# Substitutions in a minibinder against a Lactobacillus crispatus helix-turn-helix protein

The starting design is a 75-residue minibinder that lays its first helix along a largely hydrophobic surface of a helix-turn-helix domain-containing protein from Lactobacillus crispatus.

Target sequence: MTIGQALRKIRQNLDLTQKEMAANIVTRPFYAKVEAGKSRISADKLAAILFEHDVDITYFYQLLRATYTSKQKKIESDLNNKMEQAFNVGKIDEIESCYQEILSQSHSKILKLRAMISVAYLKNKLNQIDPKIKKDLFPGFKIEVQH

Starting binder sequence: MKKFKDLTFENLIEIADIVLDAFAVEFAASTGDPEEFKKAKKKYKKDLDKFIKKHSDDPEFLESAAEFMEQVLNQ

Co-folded model of the target and the binder:
Amino acid sequence: MTIGQALRKIRQNLDLTQKEMAANIVTRPFYAKVEAGKSRISADKLAAILFEHDVDITYFYQLLRATYTSKQKKIESDLNNKMEQAFNVGKIDEIESCYQEILSQSHSKILKLRAMISVAYLKNKLNQIDPKIKKDLFPGFKIEVQH
Amino acid sequence: MKKFKDLTFENLIEIADIVLDAFAVEFAASTGDPEEFKKAKKKYKKDLDKFIKKHSDDPEFLESAAEFMEQVLNQ
């Protein structure tokens, strides 16, 4: 949802008019434009409105996630969630699949390392950390043959 | 007997962040850039100190995490 759409949803759930939601923090006509996506609202004014009505901040920003999360960050979040689910049930093959997806789809050094460490932990084979991970994380890192 | 205390996925996330800092120190050392090396070491120590402080009431976990980090860093 956009900010305006999320505000409208929250206002309707609280059974408030636009005037009541605006709470003299902004004018009702300006608030109506914000809900419609026709005006921007400052972060200070948004915070004041949300706190005035005791809005669950975590819930409000969860409504915004699809609109304001970059495509790359969304891919990385989905991959991290898949890994956690596979780890919690101990399905090593699923974590290995997530690792390969991460290598092909993500630029996140930390996500690659988390996947590799999770696989190594579940396999109980810590000395099998792929030496190419250092080169992947830090281009120009020298790689030597492991014995 | 298990090699490590049973670690959650959240534990591995925290450990991975520390390992990444340690790899950054190794990389900075290999490039010979003293400012990058100093910065990387400072970040590693700061993050490690925070991690130890966060888990200071669980010495068994800290021992398991230290052993796991050492093995990962030694490849």

Binder Phe9 and Leu12 meet target Phe87, Leu20 meets Ile110 and Leu113, and Phe27 meets Phe138 and Phe141. Binder Asp17 and Glu26 form salt bridges with target Arg114 and Lys134, while the N-terminal loop and helix 3 lie against Tyr121 and Leu126.

All structures and changes in binding are computed, and none has been checked experimentally. Each mutant is built on and compared with the baseline, the best design so far. Residues numbered 80 or above belong to the target, and the rest to the binder.

## 1. Positions 12 and 23

The model suggests that Leu12Asn with Phe23Leu severely hinders recognition of the target. In the baseline, Leu12 rests against Phe87, Ser118 and Tyr121, and Phe23 against Lys134. The mutant cannot be placed reliably, so its contacts are unknown. A polar amide plausibly suits the aromatic surroundings of position 12 poorly, but either substitution could be responsible. Both are discarded.

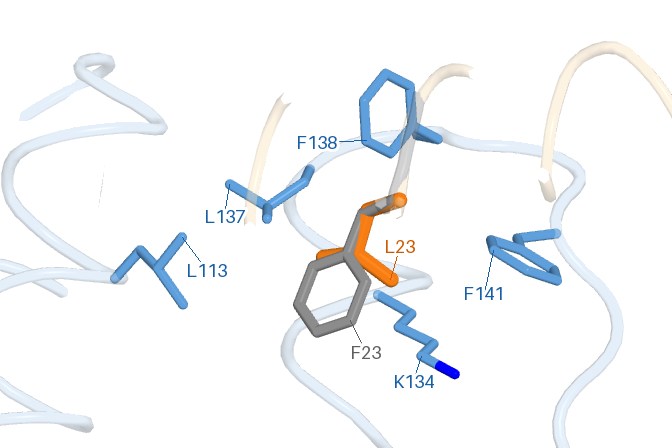
Phe23Leu overlaid on the baseline pose near target Leu113, Lys134 and Phe138, with the old side chain gray, the new one orange and target residues blue. In every panel, a dashed line is a polar contact in that particular model; the text counts only contacts that most of the models share.

## 2. Positions 13 and 20

Predicted affinity after Ile13Asn and Leu20Tyr stands far above that of the baseline. Asn13 lies against Arg114 as isoleucine does, but offers this charged neighbor a polar group. Tyr20 keeps the leucine's contacts with Ile110, Leu113 and Phe138 and also reaches Lys109. Either could contribute, and the pair is carried forward.

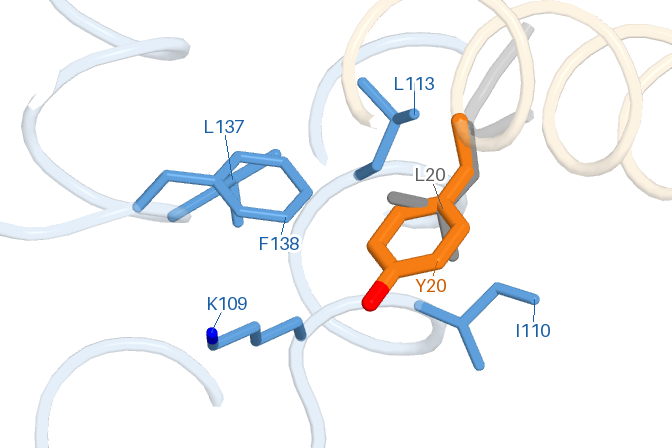
Leu20Tyr beside target Lys109, Ile110, Leu113 and Phe138.

## 3. Positions 23 and 26

The computed consequence of Phe23Met with Glu26Asp is essentially preserved binding. Met23 keeps Leu113 but loses Lys134, and the shorter Asp26 gives up both the Lys134 salt bridge and the Phe141 contact. The pose shifts, taking Tyr20 and Ala24 off Phe138. The contacts do not explain why these losses cost so little. The baseline stays.

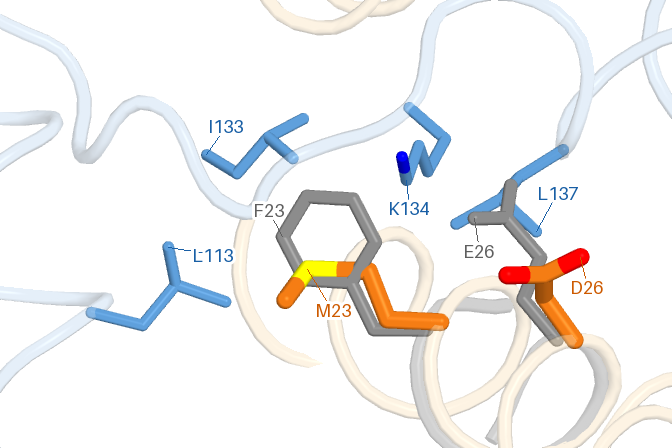
Phe23Met and Glu26Asp near target Leu113 and Lys134, with the old binder overlaid on the new pose.

## 4. Positions 7 and 71

One would expect the Leu7Arg, Gln71Leu mutant to bind more weakly than the baseline. Leu7 lies against Tyr121 and hydrogen-bonds to it through the backbone, whereas Arg7 only grazes Tyr121 and Phe87. Position 71 remains marginal, brushing Asn127 instead of Leu126. Although Phe4 picks up Tyr121, losing the leucine's hydrophobic contact is the likelier cause. Neither substitution is kept.

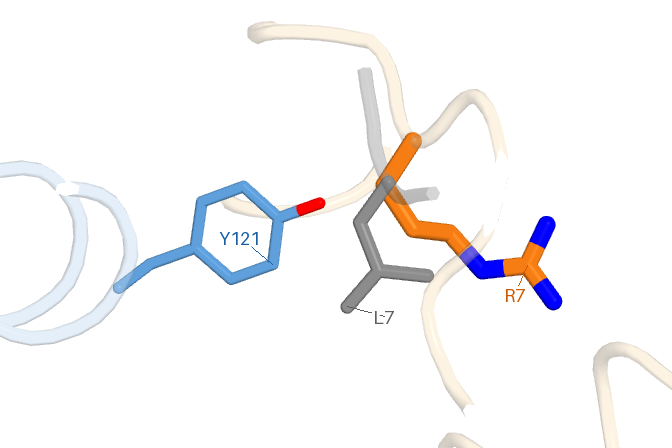
Leu7Arg beside target Tyr121.

## 5. Position 68

With Phe68Met, predicted binding goes up. Phenylalanine at this helix 3 position touches Ile117 and Leu126; methionine touches Tyr121 and Leu126. Binder Phe4 also gains Tyr121, and Gln71 gains Leu126. A flexible hydrophobic chain may let this cluster settle better than a rigid ring does. Met68 joins the baseline.

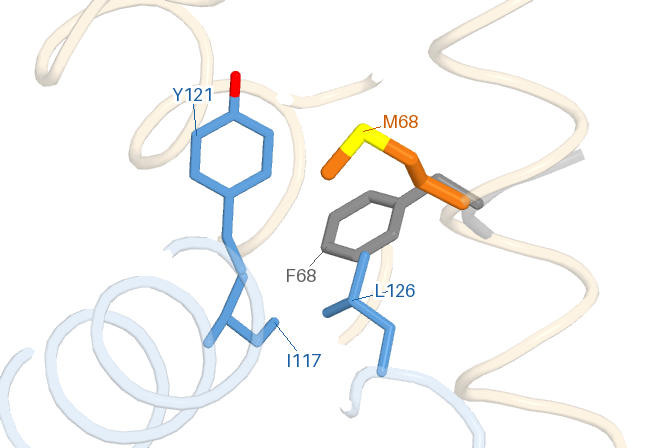
Phe68Met among target Ile117, Tyr121 and Leu126.

## 6. Positions 5 and 20

The model suggests that Lys5Arg with Tyr20Leu has little effect on recognition. Arg5 retains the backbone hydrogen bond to Tyr121, and Leu20 covers Lys109, Ile110, Leu113 and Phe138, losing only Leu137. The tyrosine ring thus seems dispensable here, which cautions against crediting it alone for the gain in mutant 2. The baseline is unchanged.

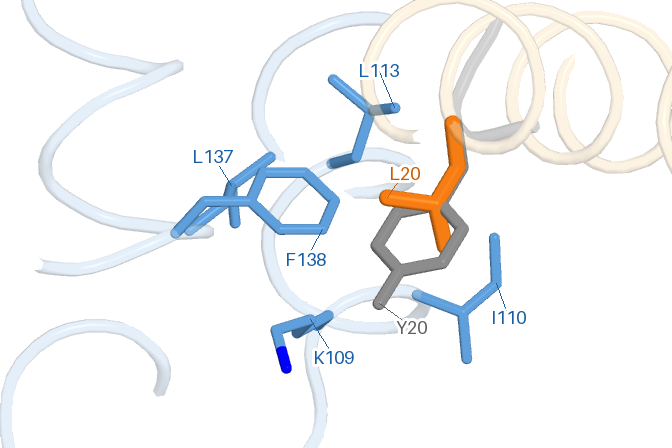
Tyr20Leu beside target Lys109, Ile110, Leu113, Leu137 and Phe138.

## 7. Positions 12, 13 and 16

After Leu12Phe, Asn13Tyr and Ala16Gly, modelled affinity falls far below the baseline. Phe12 keeps the leucine's partners, and Tyr13 adds a hydrogen bond to Asn80 and contact with Leu111. Gly16, however, only skims Arg114 and Ile117, which alanine's methyl group rests against, and Leu7 loses its hydrogen bond to Tyr121. Crowding by the new rings or destabilization of helix 1 by glycine could each be responsible. All three are dropped.

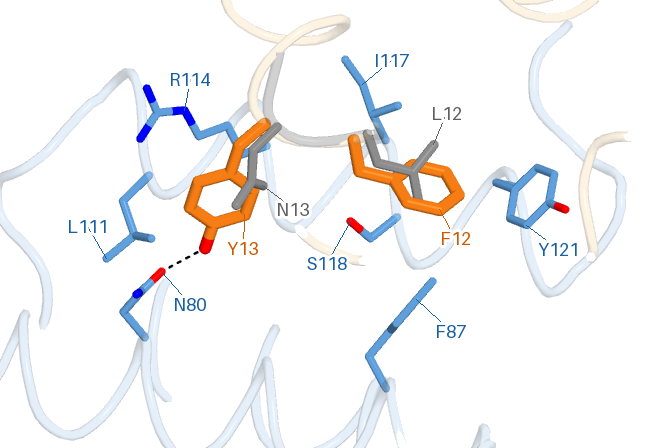
Leu12Phe and Asn13Tyr near target Asn80, Phe87, Arg114 and Tyr121.

## 8. Position 72

Val72Thr has the predicted consequence of weakened binding. Valine touches Leu126 and Ile129, but threonine keeps only Ile129. Nearby, Met68 loses Tyr121 and Gln71 loses Leu126. Because the two side chains are similar in size, exchanging a methyl for a hydroxyl probably disfavors this hydrophobic patch. The baseline keeps valine.

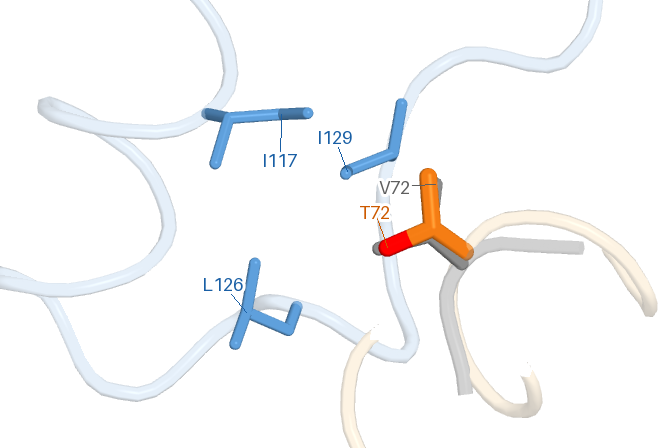
Val72Thr beside target Ile117, Leu126 and Ile129.

## 9. Position 5

The Lys5Leu mutant would be expected to bind about as tightly as the baseline. This loop residue hydrogen-bonds to Tyr121 through its backbone, which leucine does as well as lysine. Its side chain appears unimportant, and Phe4 loses contact with Tyr121 at no evident cost. Lysine is retained.

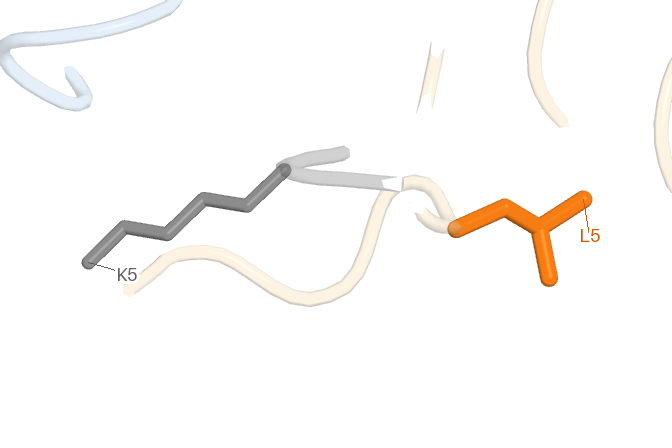
Lys5Leu, with the old binder overlaid on the new pose and no target residue close enough to draw.

## 10. Position 74

When Asn74Leu is introduced, computed binding stays put. Neither side chain, near the end of helix 3, makes a lasting contact with the target, so the added hydrophobic surface presumably has no partner. Asp17 loses contact with Ile110 without apparent effect. The substitution is not adopted.

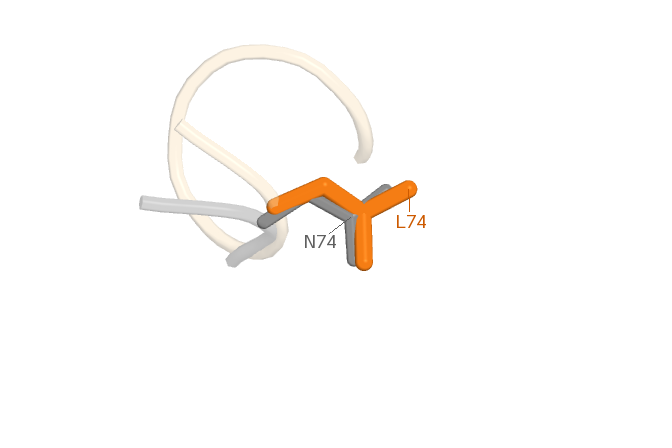
Asn74Leu, with no target residue near enough to be shown.

## 11. Positions 1, 30 and 72

The model suggests that Met1Phe, Ser30Asp and Val72Leu together enhance recognition. Phe1 brushes Asn124, where methionine has no stable contact, and Asp30 rests on Phe141, which serine only grazes. Leu72 keeps Ile129 and exchanges Leu126 for Ile117, while Lys5 loses its hydrogen bond to Tyr121. A longer aliphatic chain at 72 fits the preference inferred from threonine, but its contribution is not isolated. All three enter the baseline.

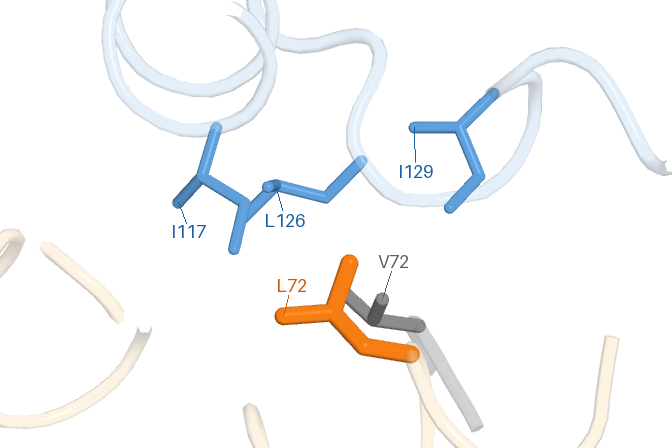
Val72Leu among target Ile117, Leu126 and Ile129.

## 12. Position 27

Phe27Trp leaves predicted affinity below that of the baseline. Both rings, late in helix 1, lie against Phe138 and Phe141 in a target loop, so the contacts do not account for the decline. The larger indole may simply fit less well. Phenylalanine stays.

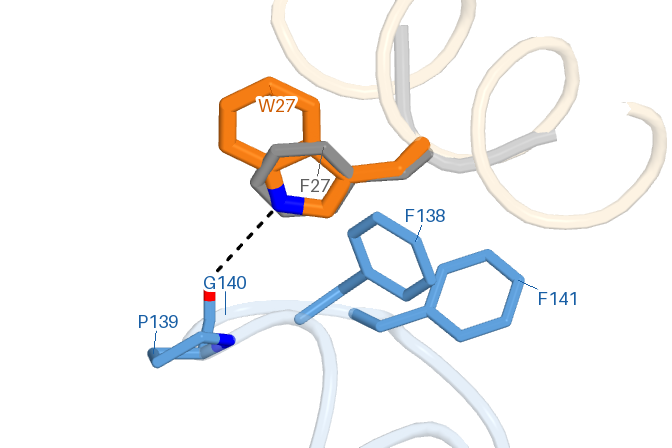
Phe27Trp beside the target loop from Phe138 to Phe141.

## 13. Positions 9 and 27

For Phe9Tyr with Phe27Leu, the modelled consequence is weaker binding. Tyr9 keeps Asn80, Met83, Glu84 and Phe87 and adds a hydrogen bond to Asn80. Leu27 touches Gly140 and Phe141 but loses Phe138. Lost aromatic packing may outweigh the new bond, although burying the tyrosine hydroxyl could also carry a cost. Neither is retained.

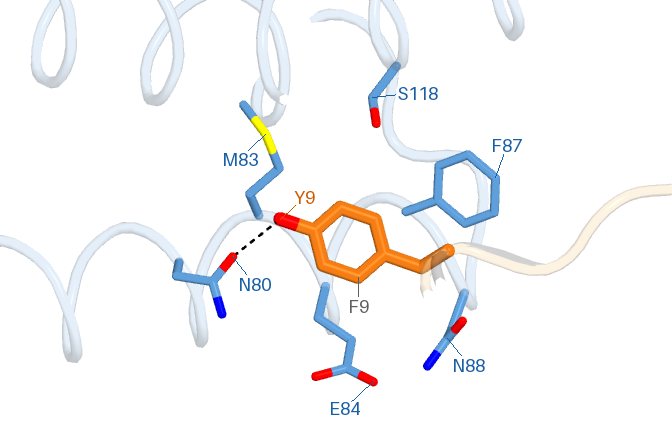
Phe9Tyr near target Asn80, Met83, Glu84 and Phe87.

## 14. Positions 20 and 71

One would expect Tyr20Arg with Gln71His to make binding much weaker than in the baseline. Arg20 keeps Ile110, Leu113 and Phe138 but loses Lys109, and neighboring Val19 and Phe23 both leave Leu113. His71 preserves the glutamine's contacts and adds a hydrogen bond to the Asn127 backbone. The likelier liability is a positive charge on a hydrophobic patch bordered by lysine, though this is not tested alone. The pair is discarded.

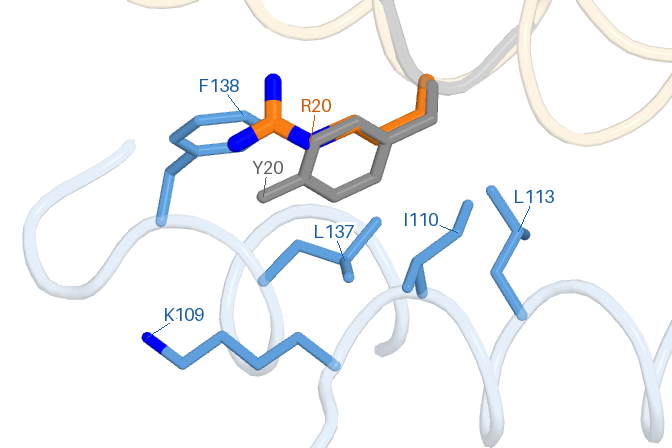
Tyr20Arg beside target Lys109, Ile110, Leu113 and Phe138.

## 15. Positions 13 and 23

With Asn13Lys and Phe23Leu, predicted binding goes down. Lys13 still touches Arg114 but, unlike asparagine, brings a like charge close to it. Leu23 keeps Lys134 and Phe138 while losing the ring's contacts with Leu113 and Ile133. Repulsion and reduced packing are both plausible causes, and the baseline stands.

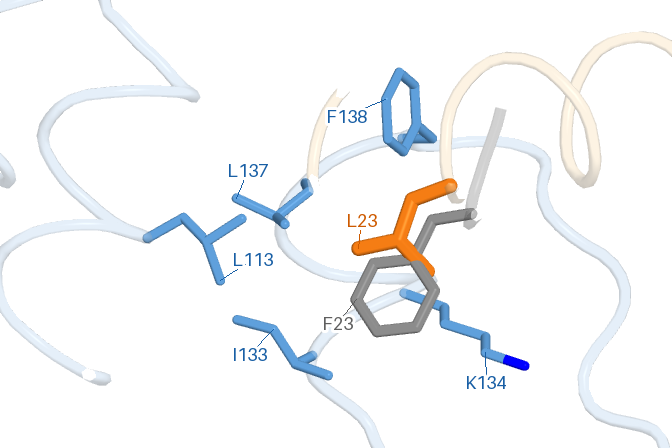
Phe23Leu near target Leu113, Ile133, Lys134 and Phe138.

## 16. Position 13

The model suggests that Asn13Glu hinders recognition. Glutamate keeps the contact with Arg114 and adds both a salt bridge to it and a hydrogen bond to Asn80, so the contacts alone do not explain the loss. Desolvating a carboxylate may cost more than these bonds return, especially as binder Asp17 already pairs with Arg114. Asparagine is kept.

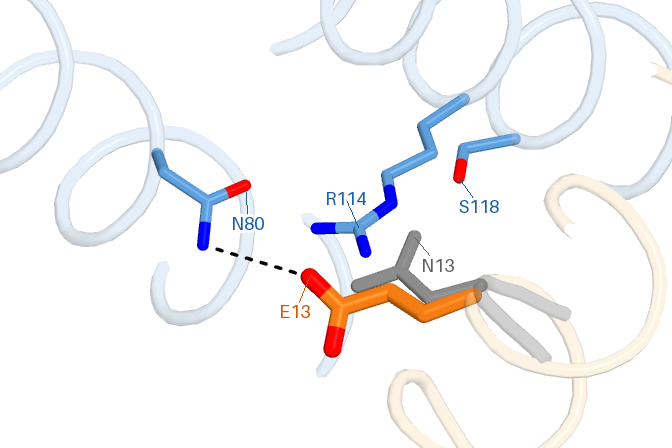
Asn13Glu near target Asn80, Arg114 and Ser118.

## The final design and what the target favors

The best design is mutant 11, which carries Met1Phe, Ile13Asn, Leu20Tyr, Ser30Asp, Phe68Met and Val72Leu. It is predicted to bind far better than the starting design, and its interface is modelled with confidence.

Final binder sequence: FKKFKDLTFENLNEIADIVYDAFAVEFAADTGDPEEFKKAKKKYKKDLDKFIKKHSDDPEFLESAAEMMEQLLNQ

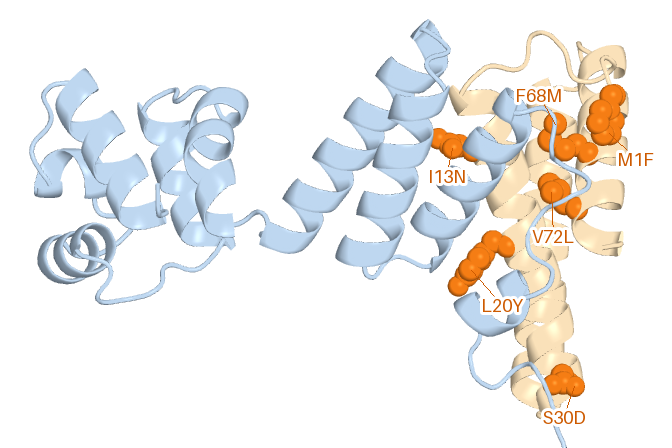
The final complex, with the target pale blue, the binder pale orange and side chains that differ from the start as orange spheres.

The predictions favor a hydrophobic stripe along helix 1: Phe9 and Leu12 against target Phe87, tyrosine or leucine at 20 against Ile110 and Leu113, phenylalanine or possibly methionine at 23, and phenylalanine at 27 against Phe138 and Phe141. Beside target Arg114, they favor small, neutral Asn13 and Ala16, with Asp17 supplying the salt bridge. Around target Ile117, Tyr121, Leu126 and Ile129, they favor non-aromatic hydrophobic side chains at 7, 68 and 72. Positions 5 and 74 appear tolerant.

Single substitutions argue against glutamate at 13, tryptophan at 27 and threonine at 72. Less directly, combined substitutions argue against positive charge at 7, 13 or 20, asparagine or phenylalanine at 12, glycine at 16 and leucine at 23 or 27. Overall, the predictions favor well-fitted hydrophobic packing over additional hydrogen bonds or salt bridges.